The site on the peroxide stress protein YaaA, from Pseudomonadota, poses a mixed chemical problem. Nonpolar leucine, proline and phenylalanine side chains lie beside small polar residues and positively charged arginines and lysine, and one binder surface must accommodate them all.

Target sequence: MKKRIALVSCVKSKRQHAVAAAEMYTSPLFAGMRRYAERHTDAWYILSAEFGLLRPDTVISPYERTLNTMLKHERAIWAERVKQQLNDVLSAEASVVVLAGKRYRESLIPFLESKQLSVEVPMHGLSFGRQLRWLKEH

Starting design, a 69-residue minibinder: DEHFESMDEMIDVMLDLAEGQPELRRLAKAYKRDQSKANAQRVIDYLKRMGGDLELMFADSIEYLIRNQ

Co-folded model of the target and the binder:
């Protein structure tokens, strides 16, 4: 049976205390992406600017790091870390749903495709408002 | 970035996501028709009174779009 995996990017707005990673991020966009992942996939992981690939139940502290303000070299280091972590969790027959902004996904999509995994980015090209609508409807 | 591209888009998304909130829908429709400061404030006041994460996001978005128009 093919395992369907979601990758969900973190957002800026966060709780002020250590909590499980799934509970850390407080935007309606993250809530919608989490709901989609929990409804439509077998497992999901968070793409964290600070910690790389996170299991949803890992307890983390709040942080300020974001890929949006990283230099290109820093994003490349982050991406290599995440790729190594993905190698540890992805099966050879996984299909991957990417619910992540461009900065988080841009180097990961080619990596996943090079492993010959099925990859979809269902909200590709949608504006913020259209992403919220899409998540409500699916 | 998590921001709407225009006031019209924001209002349309707010209407779509306000199912089950008839007062918000009424205020949002009035604001869509007449984007006066008075109508904006009525929507903002209602959203802040409700106080949920979604409502506060919409209130912040109205204020942002007015400031940056």
């Amino acid at each position: 049976m093919k395992k369907r995996i979601a990758l969900v990017s973190c957002v800026k707005s966060k709780r002020q205390h250590a909590v499980a990673a799934a509970e850390m991020y407080t935007s309606p966009l993250f809530a919608g992406m989490r709901r989609y992942a929990e409804r439509h996939t077998d497992a999901w992981y968070i793409l964290s600017a600070e910690f790389g690939l996170l299991r949803p139940d890992t307890v983390i502290s709040p942080y300020e790091r974001t890929l949006n303000t990283m230099l290109k070299h820093e994003r490349a280091i982050w991406a290599e870390r995440v790729k190594q972590q993905l190698n540890d969790v992805l099966s050879a027959e996984a299909s991957v749903v990417v619910l992540a902004g461009k900065r988080y996904r841009e180097s990961l999509i080619p990596f996943l495709e090079s492993k010959q995994l099925s990859v979809e980015v269902p909200m590709h090209g949608l504006s913020f408002g259209r992403q919220l609508r899409w998540l409500k409807e699916h | 970035d998590e921001h709407f591209e225009s006031m019209d888009e924001m209002i349309d998304v707010m209407l779509d996501l306000a199912e089950g909130q008839p007062e918000l829908r009424r205020l949002a429709k009035a604001y869509k028709r007449d984007q006066s400061k008075a109508n904006a404030q009525r929507v903002i006041d209602y959203l802040k009174r409700m106080g949920g994460d979604l409502e506060l996001m919409f209130a912040d978005s109205i204020e942002y779009l007015i400031r940056n128009q």

Every structure here, and every verdict on a mutation's effect on binding, is computed rather than measured. Each variant is made from the working design, the best one so far.

## Variant 1

What do E2V and F4S do in the binder's opening loop?

The variant ranks far worse, with no reliable pose. In the working design, Glu2 rests against target Leu29 and Phe128, and Phe4 covers target Phe128, Gly129 and Leu132. Serine probably cannot replace a ring on this nonpolar patch, though the shorter valine may also contribute.

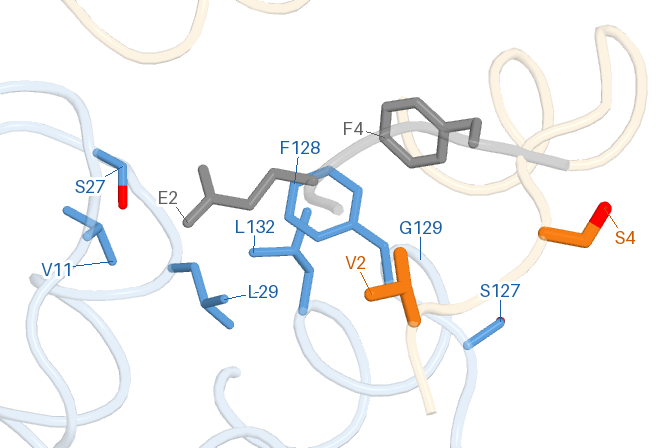
E2V and F4S overlaid on the earlier pose near target Leu29 and Phe128, with old side chains gray, new ones orange and target residues blue. Each close-up shows one of several predicted models, with close polar atoms joined by dashes; the description keeps to bonds found in a majority of the models.

## Variant 2

How do the more conservative F4I, E9D and E19Q fare?

They underperform badly in silico, and the binder's placement becomes uncertain. Isoleucine lacks Phe4's flat ring, aspartate may fall short of Glu9's hydrogen bond to target Ser127, and glutamine cannot keep Glu19's salt bridge to target Lys136. Any of these could matter.

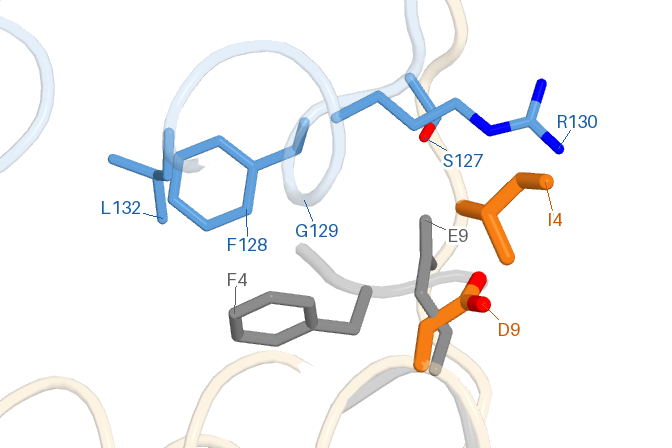
F4I and E9D on the earlier pose, near target Ser127 and Phe128.

## Variant 3

What follows from F4D with M57V?

This is a much poorer predicted binder, with no dependable pose. Binder Met57, in helix 4, touches target Pro28 and shares target Phe128 and Leu132 with Phe4. Introducing a charge while shortening the methionine plausibly leaves that greasy surface poorly covered.

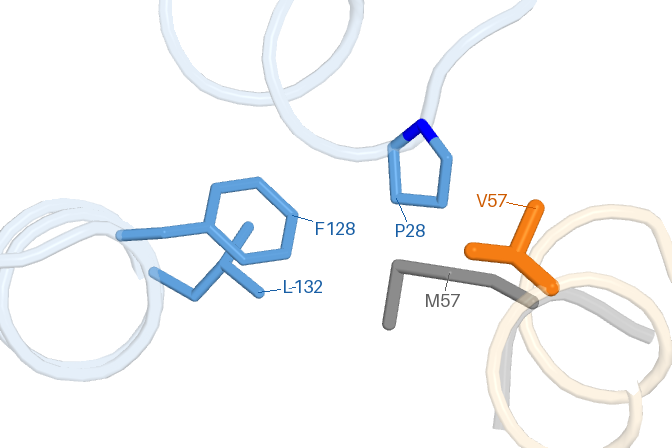
M57V on the earlier pose, near target Pro28, Phe128 and Leu132.

## Variant 4

Where do H3R and V13I leave the design?

It ranks better and becomes the working design. Binder residue 3 only grazes target Phe128 either way, while Ile13, in helix 1, keeps valine's contacts with target Gly129, Leu132 and Arg133. Its extra carbon may fill space over the glycine, but the two mutations' effects are not separated here.

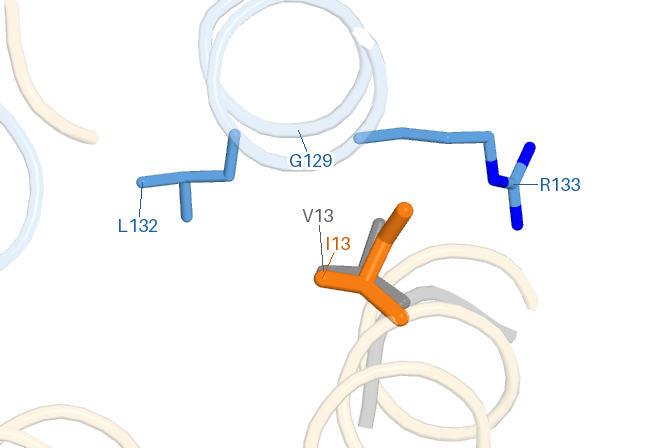
V13I beside target Gly129, Leu132 and Arg133.

## Variant 5

What happens with E2Y, D12N and L17F?

The variant comes out far behind in the prediction, and the binder shifts. Tyr2 meets target Ser27, Pro28 and Phe128, Asn12 loses a faint contact, and Phe17 reaches beyond target Lys136 to Gly129, Leu132 and Arg133. Meanwhile binder Phe4 loses all its packing, which the new contacts apparently cannot offset.

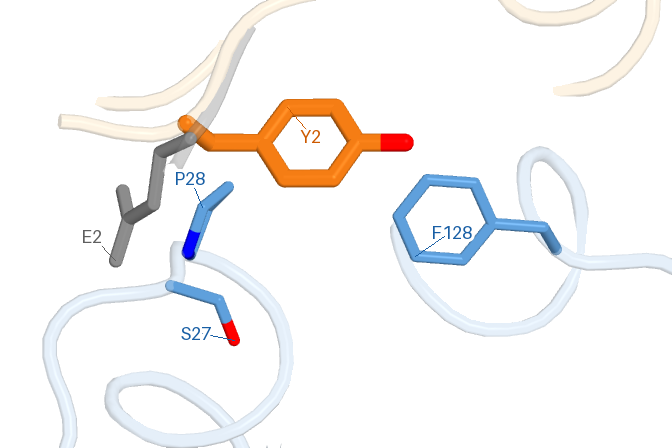
E2Y near target Ser27, Pro28 and Phe128, with the old binder laid onto the new pose.

## Variant 6

How does the binder respond to D1R, E2D and L17D?

It ranks far worse and cannot be placed reliably. Binder Asp1 only brushes target Phe128, so likelier causes are the shortening of Glu2 or the loss of Leu17's packing against target Lys136. Lysine has a long hydrocarbon stem, so an acid is not automatically its best neighbor.

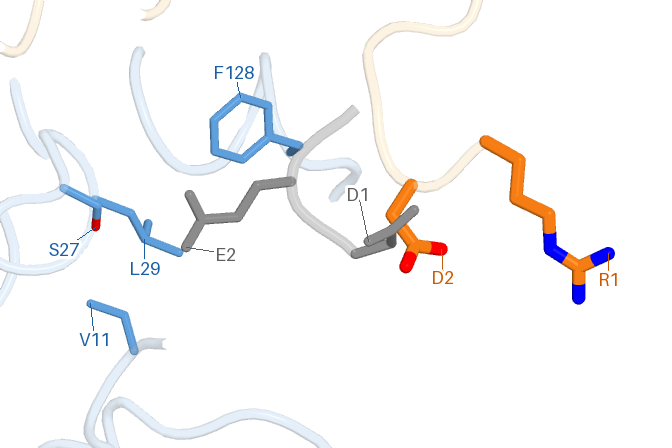
E2D and D1R on the earlier pose, near target Leu29 and Phe128.

## Variant 7

What is the effect of E2F with I13L?

The pair underperforms heavily in silico, leaving the pose unresolved. A ring may crowd Glu2's place beside target Leu29, and leucine, branching farther from the backbone than isoleucine, may fit differently over target Gly129.

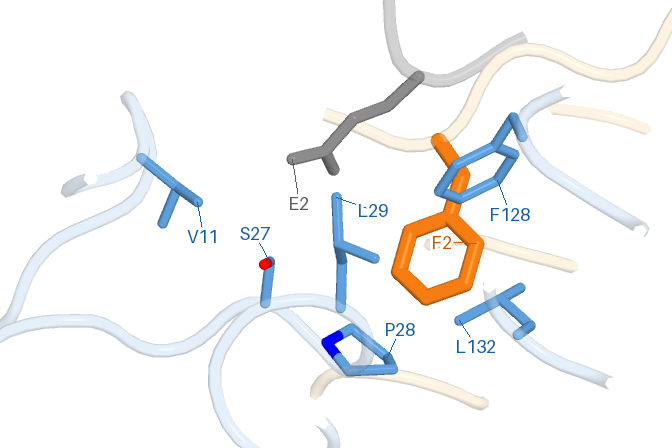
E2F on the earlier pose, near target Leu29 and Phe128.

## Variant 8

What do D12S and I13R do to helix 1?

They give a far poorer predicted binder with no trustworthy pose. Binder Asp12 now scarcely reaches target Arg133, so suspicion falls on Arg13, which replaces nonpolar packing with a positive charge beside that same arginine.

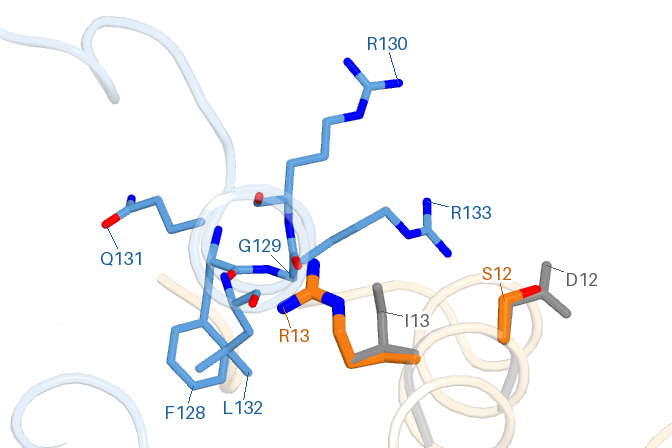
I13R and D12S on the earlier pose, near target Gly129 and Arg133.

## Variant 9

How do D1E, L17K and L54D compare with the working design?

They fall far behind in the prediction, and no clear pose emerges. Binder Leu17 and Leu54 lie against target Lys136 and Pro28, respectively. The mutations may set lysine against lysine and press an acid onto a nonpolar ring.

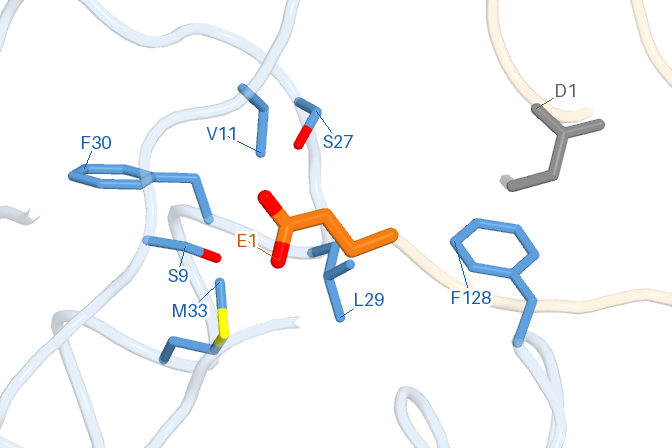
D1E on the earlier pose, near target Val11, Leu29 and Phe128.

## Variant 10

What comes of E2D with M57A?

The variant ranks much worse, its pose in doubt. Both side chains shrink: aspartate keeps Glu2's charge without its reach, and alanine is unlikely to span target Pro28, Phe128 and Leu132 as methionine does.

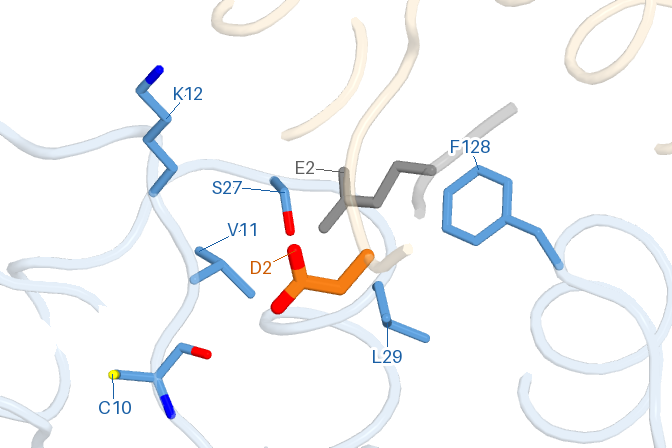
E2D near target Ser27, Leu29 and Phe128.

## Variant 11

And if E2D comes with E9M and E19I?

This combination strongly underperforms in silico and yields no convincing pose. Besides shortening Glu2, it removes the binder groups that bond to target Ser127 and Lys136. The cost cannot be assigned to one mutation.

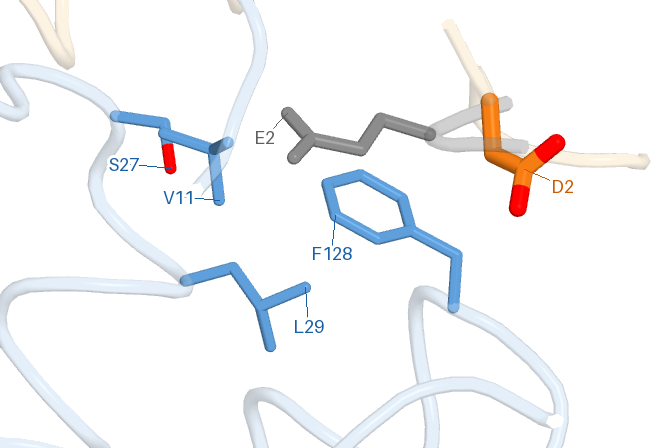
E2D on the earlier pose, near target Ser27, Leu29 and Phe128.

## Variant 12

How does the site take two aromatics, E2F and M57Y?

The result is a much poorer predicted binder whose placement is unclear. Flexible Glu2 and Met57 both lean on target Phe128, and stiff rings may not fit the same spaces.

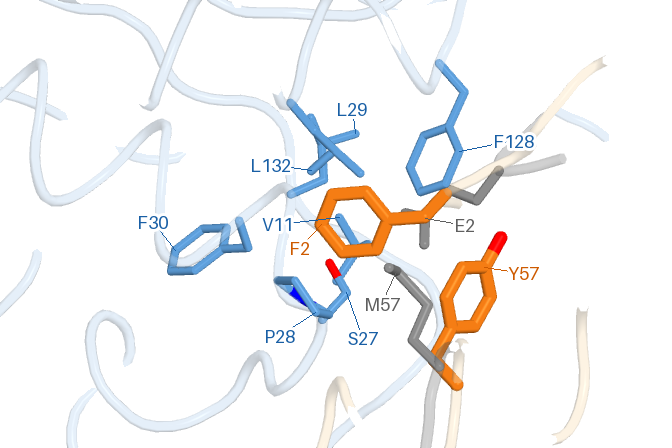
E2F and M57Y on the earlier pose, near target Pro28 and Phe128.

## Variant 13

What do I13D, D53W and L54Y bring?

The variant ranks far worse, in a shifted pose. Trp53 spreads over target Pro28, Gly32, Leu132, Leu135 and Lys136, and Tyr54 trades Pro28 for Lys136. However, Asp13 retains only target Gly129, binder Glu2 leaves Leu29, and Glu9 loses its hydrogen bond. A broad new contact seemingly does not repay disrupting the existing ones.

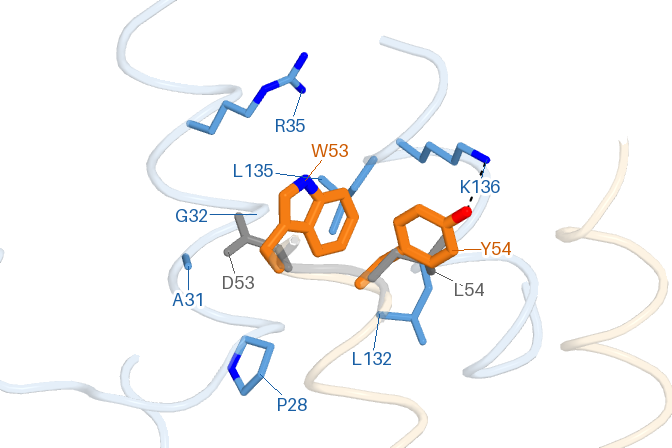
D53W and L54Y near target Pro28, Leu132 and Lys136, with the old binder laid onto the new pose.

## Variant 14

What results from D16A with L17I?

The pair comes out ahead in the prediction and joins the working design. In helix 1, Asp16's salt bridge to target Arg133 gives way to alanine packing, while Ile17 keeps target Lys136 and adds Arg133. Exposed salt bridges compete with water, so covering these residues' hydrocarbon stems may be worth more, though neither mutation is tested alone.

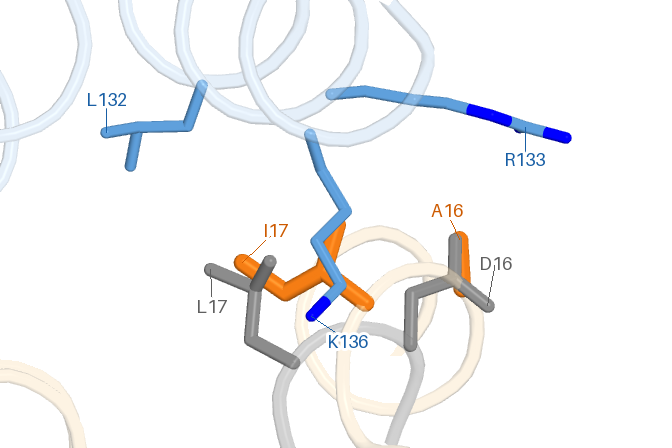
L17I and D16A beside target Leu132, Arg133 and Lys136.

## Variant 15

How do I13V and Q21R perform?

They underperform by a wide margin in silico, which the contacts do not readily explain. Val13 keeps target Gly129 and Arg133 and even touches Leu132, which Ile13 currently misses. Binder residue 21 makes no lasting contact either way. Ile17 does lose target Arg133, a possible contributor.

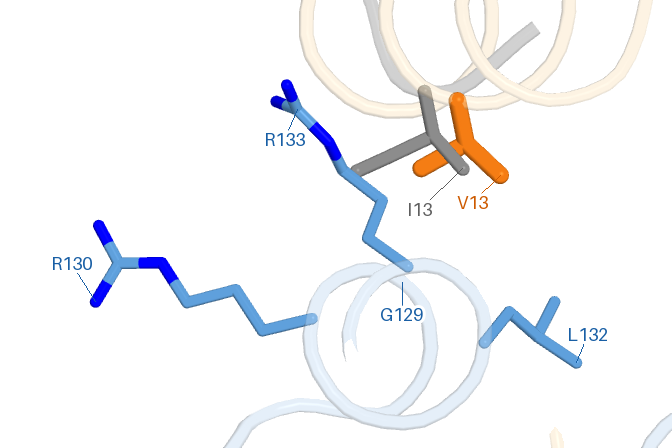
I13V beside target Gly129, Leu132 and Arg133.

## Variant 16

Where does F4Q with D53V rank?

It ranks far worse, without a credible pose. Binder Asp53 only skims target Pro28, so the likelier cause is a polar amide replacing Phe4's ring against target Phe128 and Leu132.

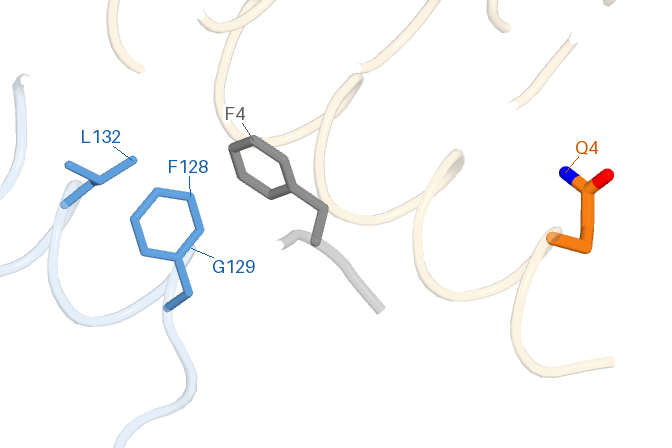
F4Q on the earlier pose, near target Phe128, Gly129 and Leu132.

## Variant 17

What about R3Q with E9A?

The variant lands far behind in the prediction, with an uncertain pose. Alanine cannot make Glu9's hydrogen bond to target Ser127, which may explain the drop. Binder Arg3 hardly meets target Phe128, but could matter indirectly.

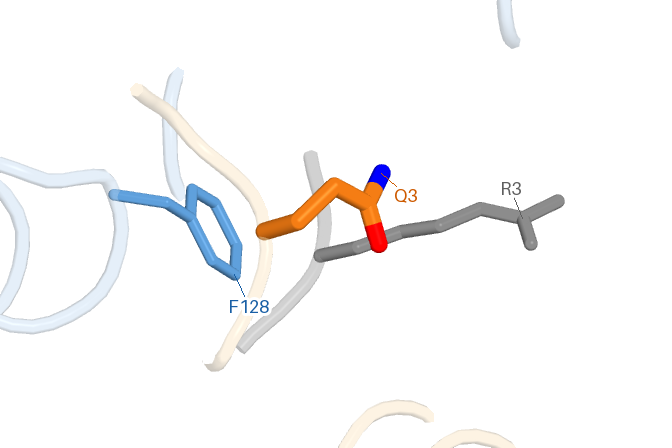
R3Q on the earlier pose, near target Phe128.

## Variant 18

What do A18T, Q21R and L47A do together?

They outperform the working design in silico and are kept. Binder residues 18 and 21 lie in a loop and 47 in helix 3, none steadily touching the target before or after. Elsewhere, Ile13 regains target Leu132 and Asp53 settles against target Thr26, perhaps through a small adjustment of the binder's fold.

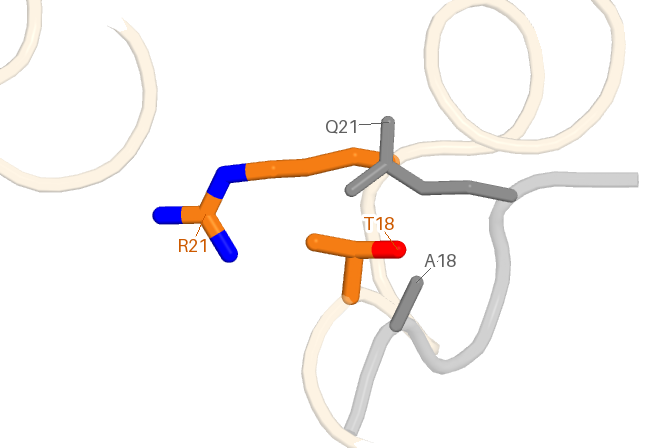
A18T and Q21R, with no target residue close enough to draw.

## The resulting design

Variant 18 is the best overall. It carries H3R, V13I, D16A, L17I, A18T, Q21R and L47A, ranks far better than the start, and has a confidently predicted interface.

Final sequence: DERFESMDEMIDIMLAITEGRPELRRLAKAYKRDQSKANAQRVIDYAKRMGGDLELMFADSIEYLIRNQ

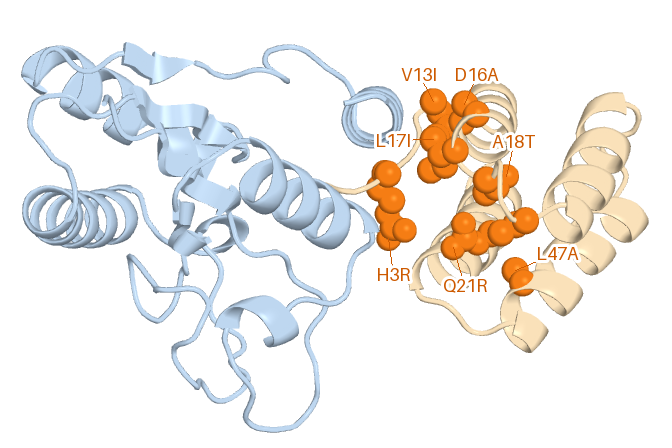
The final complex, with the target pale blue, the binder pale orange and side chains that differ from the start as orange spheres.

The predictions favor nonpolar cover for target Pro28, Phe128, Gly129 and Leu132, supplied by the binder's aromatic Phe4, branched Ile13 and Leu54, and flexible Met57. They also favor glutamate's reach at binder positions 2 and 9: in the final model, Glu2 lies against target Leu29 and Phe128 and hydrogen bonds to Ser27, while Glu9 bonds to Ser127. Near target Arg133 and Lys136, the binder's nonpolar Ala16 and Ile17 serve well, and neither original salt bridge remains.

Because mutations come in groups, these preferences are inferences. The predictions argue against replacing Phe4 or Met57, shortening Glu2 or Glu9, placing charges at binder positions 13, 17 or 54, and adding bulky rings that may displace the binder.